Design review of a minibinder against a dinitrogenase iron-molybdenum cofactor biosynthesis protein

The site posed a problem of mixed chemistry. Its helices displayed acidic side chains beside alanines, a histidine and a phenylalanine, while its loops offered arginines and exposed glycine backbone. A binder had to cover the nonpolar patches without leaving buried polar groups unpaired.

The target was the dinitrogenase iron-molybdenum cofactor biosynthesis protein from Candidatus Woesearchaeota: MKVVVSAKSNDIKSEVDPRFGRCRYFIIAHIENKVITSIEIIENTAKELEHGAGTKAAEIVAETGAKVLITGRLGPNAIEALSHFGIQAYSATCDINSAIKDFIDEKLKRI

The starting design was a helical minibinder of 67 residues: SSEEEEELYREFKEFLERTKFSPFSKRRFLRRFRRLLERGEYREARRFMRRTERLQRAYLEEEDEEQ

Backbone model:
């Protein structure tokens, strides 16, 4: 299973970025048997857009193949875009490693 | 029904060609739209088209959401 997290830095030990469309990085975690097996990191090119950052970010997440997003807050356009791409969002306000563990343990709230 | 399906599909494809969505997204939207038409879900297909149009407008306009 593939999970994307909005990230403040390019390190899994950093914090979840509460911004979705304007976050600096997306961390892509591969999870098998409740364990993180690999990590990919990409820059969020949507953060530089004058308009439509949330929509573009949703498109970027969809292109990874992930169906799960962990972030902080979402605006209405980002919510609609993620829904349109079939991506379920969850809220976290902690470090990324803890957020992923909480997701695996089904402790995160859906957005 | 078959001619209506082709007209709707062509209309949606032409719309997508005018958008700023990536090639990946355009292919994904076309596949979903075609599936709806093949199942005879024309109301849902038109709803999907309208949602895609709304998302394109948001892509061009909306900026400073709290996120």

Every structure and binding outcome described here was computed rather than measured. Each step made substitutions in the parent sequence, meaning the best binder up to that point.

1. E62G removed the side chain of a binder loop residue whose backbone hydrogen-bonded to that of target Gly52. The predicted effect on binding was stabilizing, and the variant became the parent sequence. The backbone bond survived, and binder Asp64 gained a salt bridge with target Arg22. Glycine's flexibility may have helped the loop make both contacts.

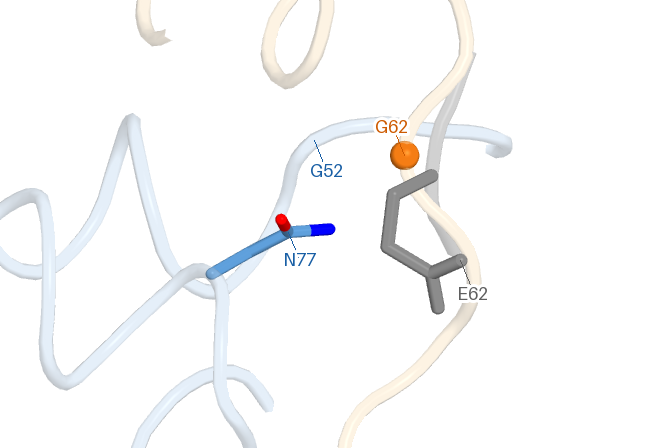
E62G near target Gly52 and Asn77, with the old side chain in gray, the new residue in orange and target residues in blue. Throughout, dashed lines are the polar contacts of just the one model drawn; the text goes by what most predictions agree on, which may be fewer bonds.

2. F21Y/F29L changed binder Phe21, a loop residue that grazed target Glu59, and binder Phe29, which rested against target His84 and Phe85 from helix 2. Predicted binding was far lower, and the pair was dropped. Binder Tyr21 packed against target Glu59 and Phe85, and Leu29 kept the old partners. Binder Arg28 gained contacts, but helix 3 lost links to target Ser83, Asn77 and Glu59. This step alone could not apportion blame.

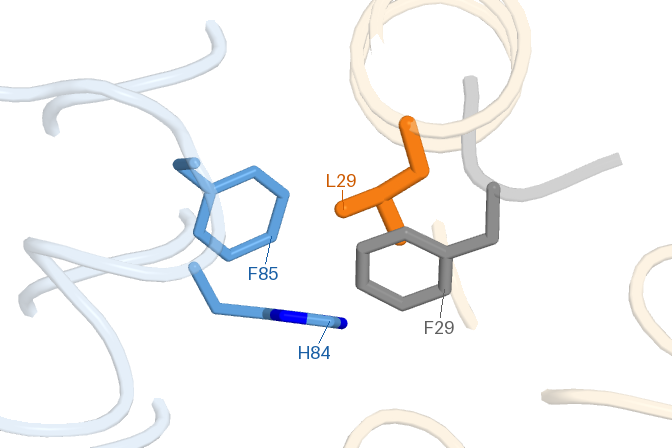
F29L beside target His84 and Phe85.

3. F29L alone replaced the binder ring lying against target His84 and Phe85. The modelled complex was likely far looser than with the parent sequence, which was retained. No reliable pose emerged. A smaller, branched leucine probably could not match a flat ring against these aromatic partners.

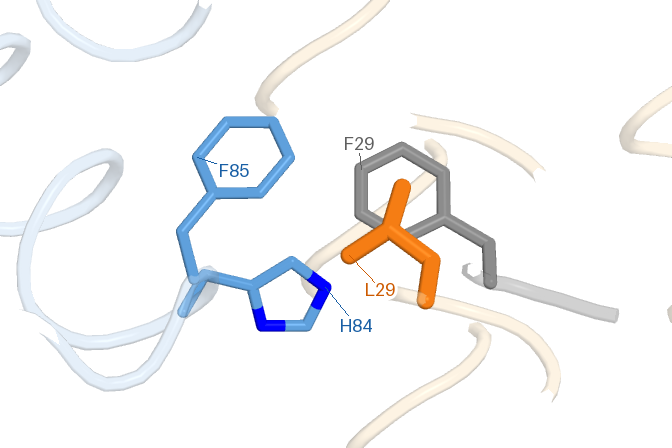
F29L with target His84 and Phe85.

4. S22W/E61K altered binder Ser22, a loop residue hydrogen-bonded to target Glu59 and Glu63, and binder Glu61, which brushed target His51 from helix 3. In silico, the pair sharply lowered affinity and was discarded. The binder could not be placed with confidence. Exchanging a small hydroxyl for a bulky indole was the likelier cause, although neither substitution was isolated.

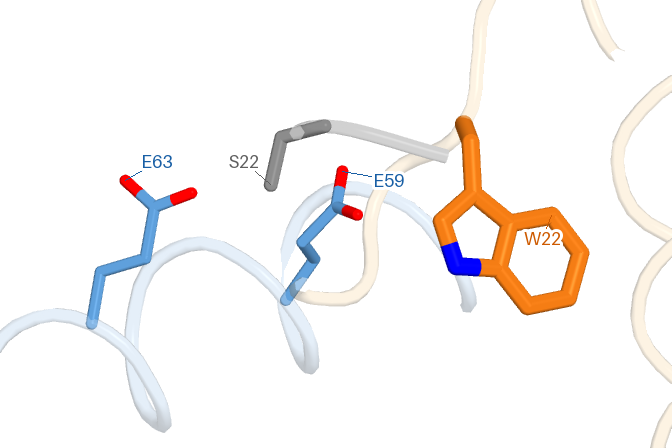
S22W near target Glu59 and Glu63, with the variant laid onto the earlier design's pose.

5. F29L/F48Y changed binder Phe29, against target His84 and Phe85, together with binder Phe48, which met the same histidine from helix 3. The variant was predicted to bind far worse and was not kept. Binder Tyr48 still reached target His84, but Leu29 touched only target Phe85, and binder Phe24 left target Ala62. F29L could have explained the loss by itself, so the tyrosine's effect remained unknown.

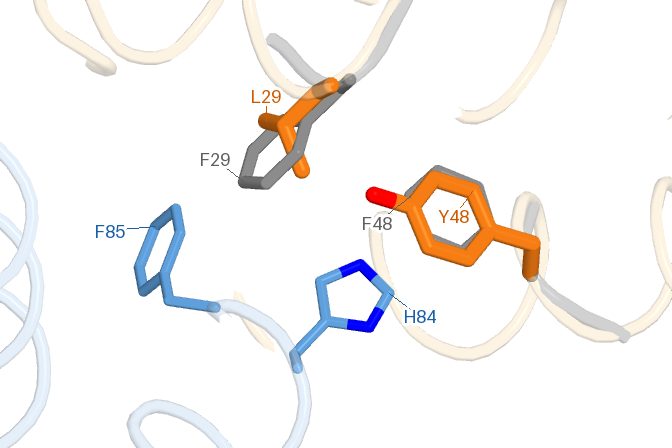
F29L/F48Y beside target His84 and Phe85.

6. R51Y replaced a helix 3 arginine that formed a salt bridge with target Glu80, hydrogen-bonded to target Ser83 and leaned on target His84. The computed verdict was strongly destabilizing, and the parent sequence stood. The pose was too uncertain to read. A rigid, neutral ring presumably could not reproduce arginine's charge and flexible reach.

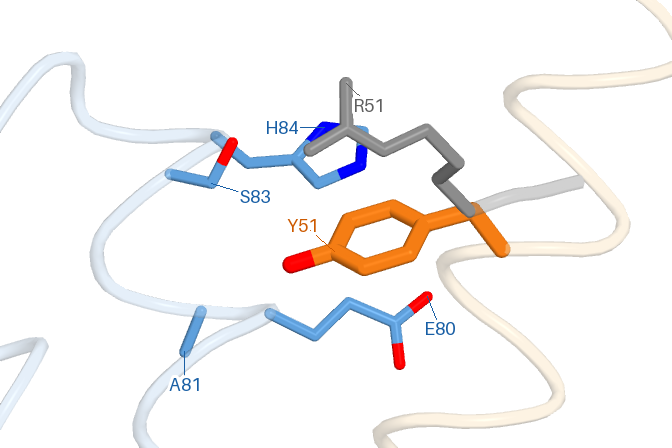
R51Y among target Glu80, Ala81, Ser83 and His84.

7. E61L put a hydrophobic residue at the end of binder helix 3, where glutamate had only skimmed target His51. Predicted binding was steady, and the substitution was not adopted. Leucine made equally faint contact, suggesting that neither side chain contributed much.

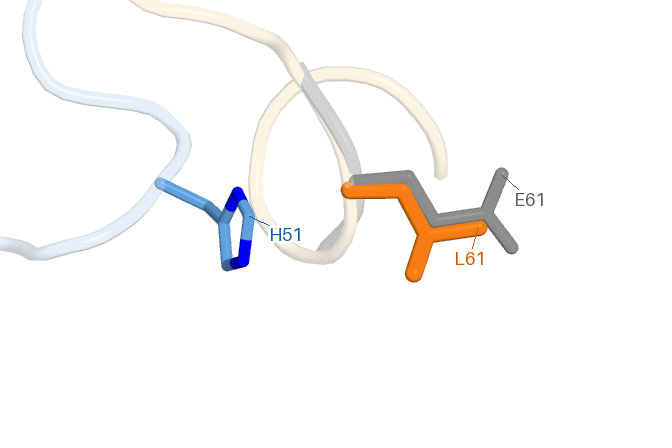
E61L near target His51.

8. R28K exchanged a helix 2 arginine that lay against target Phe85 and hydrogen-bonded to its backbone. The modelled complex was likely no tighter or looser, so the parent sequence remained. Lysine kept the packing, lost the hydrogen bond and sat near the like charge of target Lys67. That bond therefore seemed dispensable.

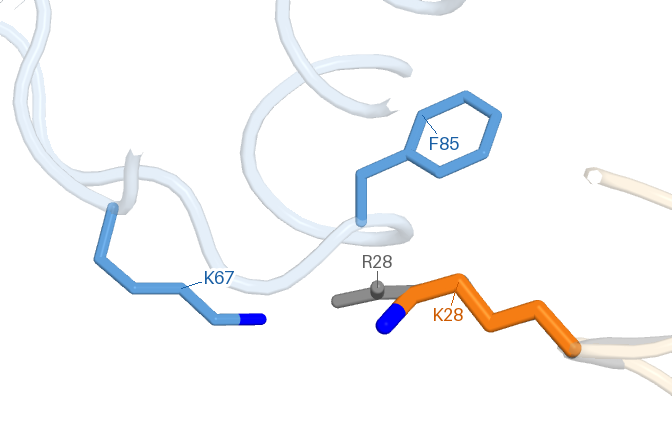
R28K beside target Lys67 and Phe85.

9. G62A added a methyl group to the binder glycine whose backbone paired with target Gly52. The substitution was expected to lower affinity and was rejected. Alanine lost the bond and only grazed target His51. Since the original glutamate had also made this bond, glycine was not essential for it, but probably accommodated the loop's shape most easily.

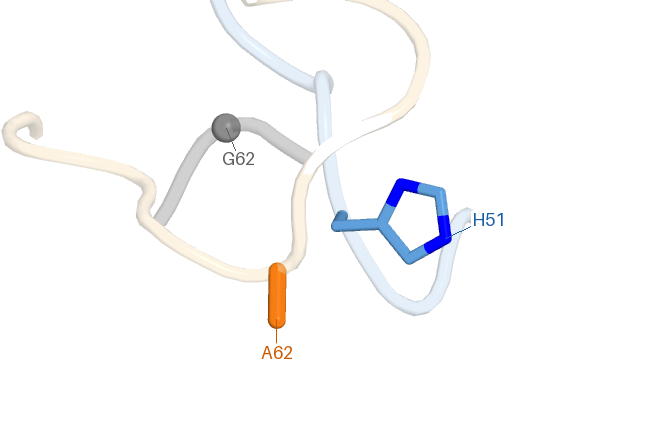
G62A near target His51, with the old binder laid onto the new pose.

10. E63P changed the next binder loop residue, which had scarcely touched target Asn77. The variant bound worse in the prediction and was set aside. Proline found no stable contact, and the bond between binder Gly62 and target Gly52 disappeared. Its ring likely constrained the backbone at its neighbor's expense.

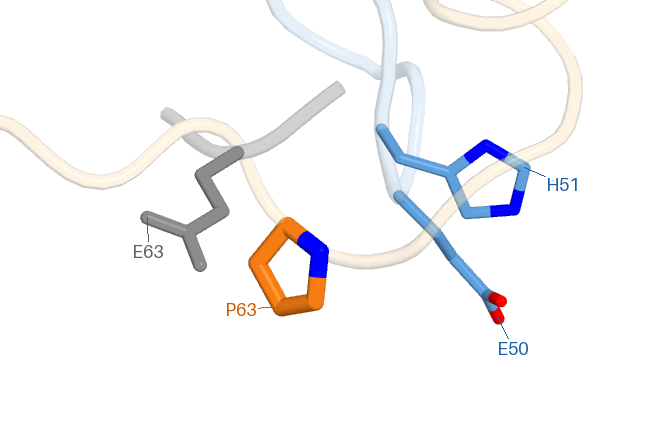
E63P near target Glu50 and His51.

11. Y59H/E63T replaced binder Tyr59 in helix 3, which covered target Thr55 and Lys56 and hydrogen-bonded to target Glu59, and binder Glu63, which brushed target Asn77. The pair was computed to be destabilizing and was not carried forward. Binder His59 kept the packing without the hydrogen bond, and binder Thr63 stayed marginal. The backbone bond to target Gly52 vanished again, a plausible cause that could not be assigned to either substitution.

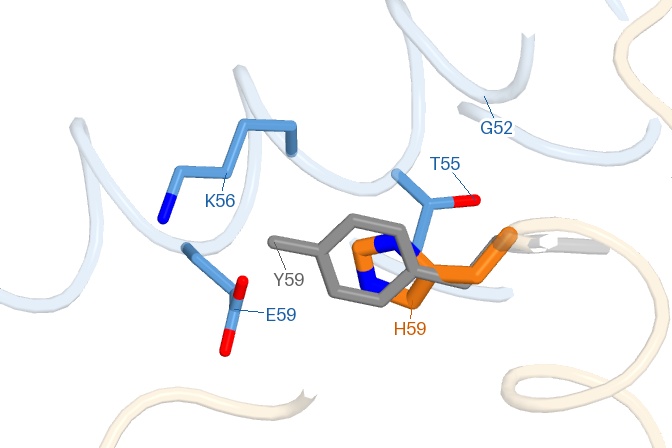
Y59H with target Gly52, Thr55, Lys56 and Glu59.

12. F24R/Y59L changed binder Phe24, which lay on target Ala62 and Glu63 from helix 2, and binder Tyr59, with its contacts to target Thr55, Lys56 and Glu59. Predicted binding was higher, and both substitutions entered the parent sequence. Binder Arg24 hardly reached target Glu63, while Leu59 kept tyrosine's packing without its hydrogen bond. Binder Arg28 moved its hydrogen bond from the backbone of target Phe85 to that of Ala62. Positive charge near an acidic patch may have helped, as may leucine's fit, but their shares were not separated.

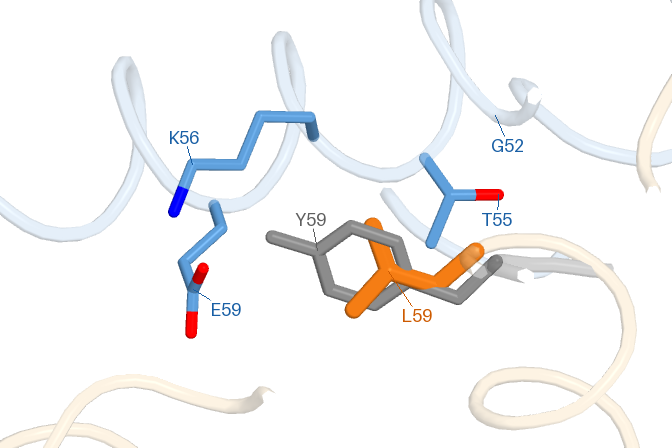
Y59L with target Gly52, Thr55, Lys56 and Glu59.

13. E65K reversed the charge of a binder loop residue that sat against target Pro76 and Asn77 and hydrogen-bonded to the latter's backbone and side chain. The modelled complex was likely looser, and the parent sequence was kept. Lysine only grazed target Pro76, and binder Ser25 lost contact with target Phe85. Glutamate probably suited the start of this target helix, where exposed backbone amides favor a negative hydrogen-bond acceptor.

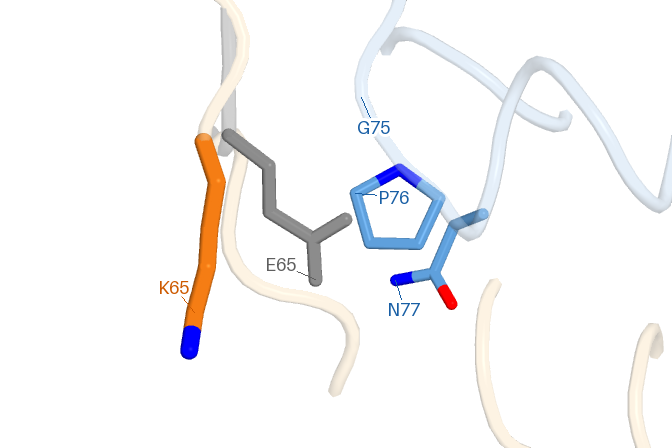
E65K near target Gly75, Pro76 and Asn77.

14. F21Y/L55I altered binder Phe21, in slight contact with target Glu59, and binder Leu55, nestled from helix 3 among target Thr55, Glu80, Ala81 and His84. In silico, affinity fell steeply, and the pair was dropped. There was no trustworthy pose. Isoleucine's branching near the backbone may have fitted poorly, but F21Y could also have been responsible.

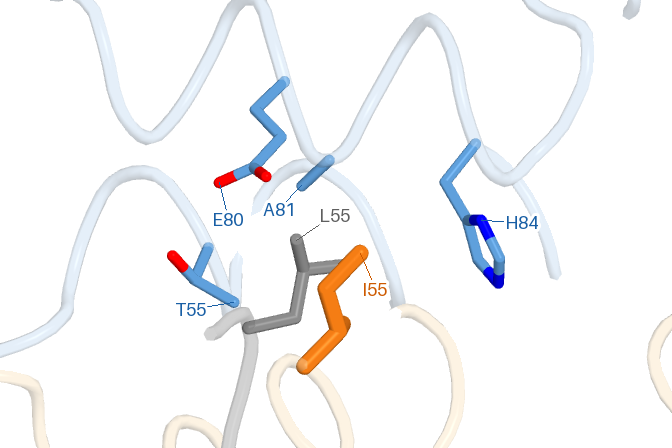
L55I among target Thr55, Glu80, Ala81 and His84.

15. R28L/R51I removed binder Arg28, which engaged target Ala62 and Phe85, and binder Arg51, which engaged target Ser83 and His84. The variant was predicted to bind worse and was discarded. In a shifted pose, Leu28 met target Phe85 and Ile51 met target Glu80 and His84, without the arginines' hydrogen bonds. Despite new contacts elsewhere, the Gly52 backbone bond and Arg22 salt bridge on the target were lost. One or both arginines may have helped orient the binder.

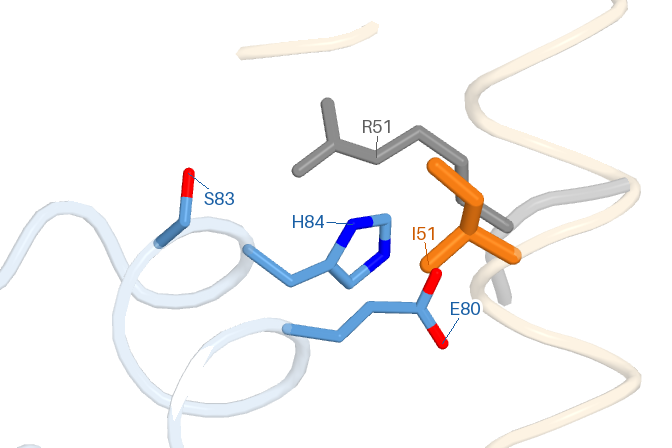
R51I beside target Glu80, Ser83 and His84.

16. K20A/S25V changed binder Lys20, a loop residue without lasting target contact, and binder Ser25 in helix 2, which hydrogen-bonded to target Glu59 and packed against it and Phe85. The predicted effect was strongly destabilizing, leaving the parent sequence in place. Valine kept the packing but lost the bond, Ala20 brushed target Glu59, and binder Leu55 traded target Glu80 for Phe85. Depriving a covered carboxylate of a donor probably outweighed a new salt bridge from binder Arg51 to target Glu80.

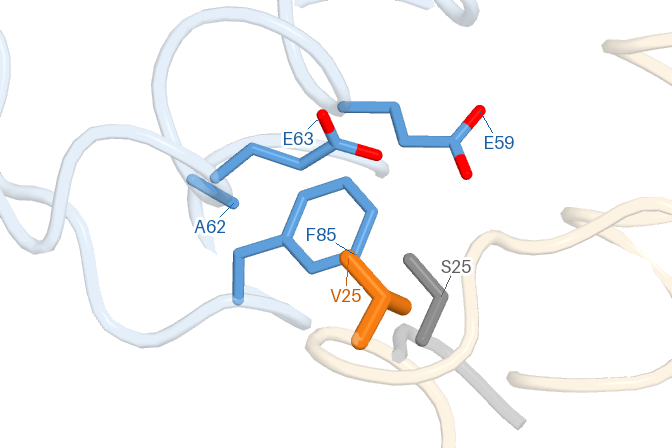
S25V among target Glu59, Ala62, Glu63 and Phe85.

17. E14R/S25V again replaced the serine bonded to target Glu59, now alongside binder Glu14, which made no steady contact from helix 1. Predicted binding was far lower, and the pair was rejected. Arg14 also found no target partner, and valine again packed without hydrogen bonding. Similar losses with different companions strongly implicated S25V, although it was never tested alone.

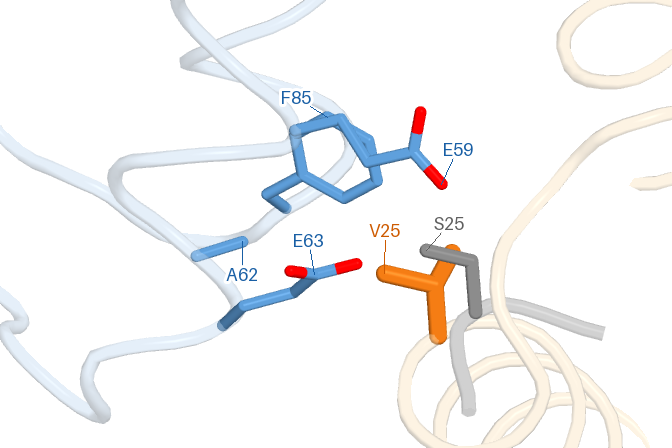
S25V with target Glu59, Ala62, Glu63 and Phe85.

18. F21Y/D64G changed binder Phe21, at the fringe of target Glu59, and binder Asp64, a loop residue packed against target Arg22 in a salt bridge. The modelled complex was likely far looser, and the variant was not kept. No dependable pose was found. Glycine could not form the salt bridge, but every variant containing F21Y had fared very poorly, so the cause stayed unresolved.

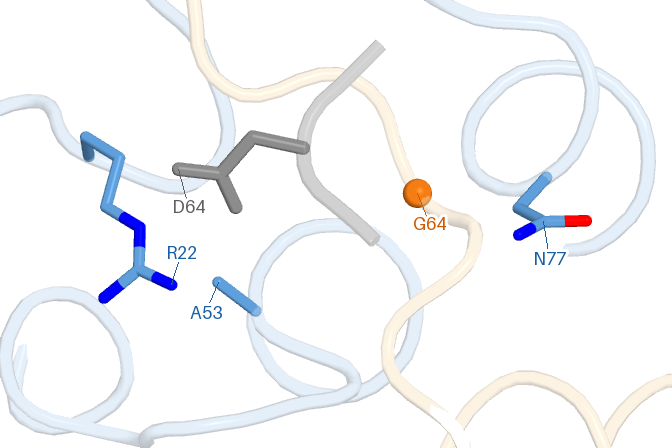
D64G near target Arg22, Ala53 and Asn77, with the variant laid onto the earlier design's pose.

The best design came from step 12, carried F24R/Y59L/E62G, and was predicted to bind far better than the start, with a confidently modelled interface.

Final sequence: SSEEEEELYREFKEFLERTKFSPRSKRRFLRRFRRLLERGEYREARRFMRRTERLQRALLEGEDEEQ

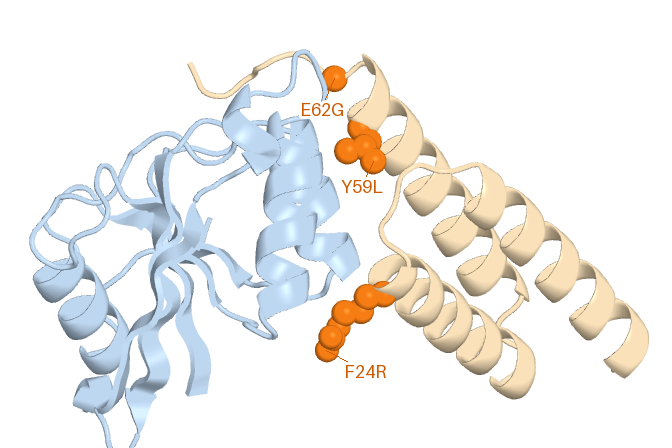
The whole final complex, with the target in pale blue, the binder in pale orange and the side chains that differ from the start as orange spheres.

Along the target's helices, the predictions favored small hydrogen-bond donors, binder Ser22 and Ser25, facing the acidic patch around target Glu59, and an aromatic ring at binder position 29 against target His84 and Phe85. Binder Phe48, Arg51, Thr52 and Leu55 surrounded that histidine, with arginine also supplying polar reach. Leucine sufficed at binder position 59, position 28 accepted either arginine or lysine, and position 61 tolerated leucine.

In the binder's tail, the predictions favored Gly62 paired with the backbone of target Gly52, and acidic residues at positions 64 and 65 facing target Arg22 and Asn77, respectively. They argued against leucine at binder position 29, tyrosine at 51, alanine at 62, proline at 63 and lysine at 65. With less certainty, because the evidence came from paired substitutions, they also disfavored valine at 25, tryptophan at 22, tyrosine at 21, isoleucine at 55 and glycine at 64.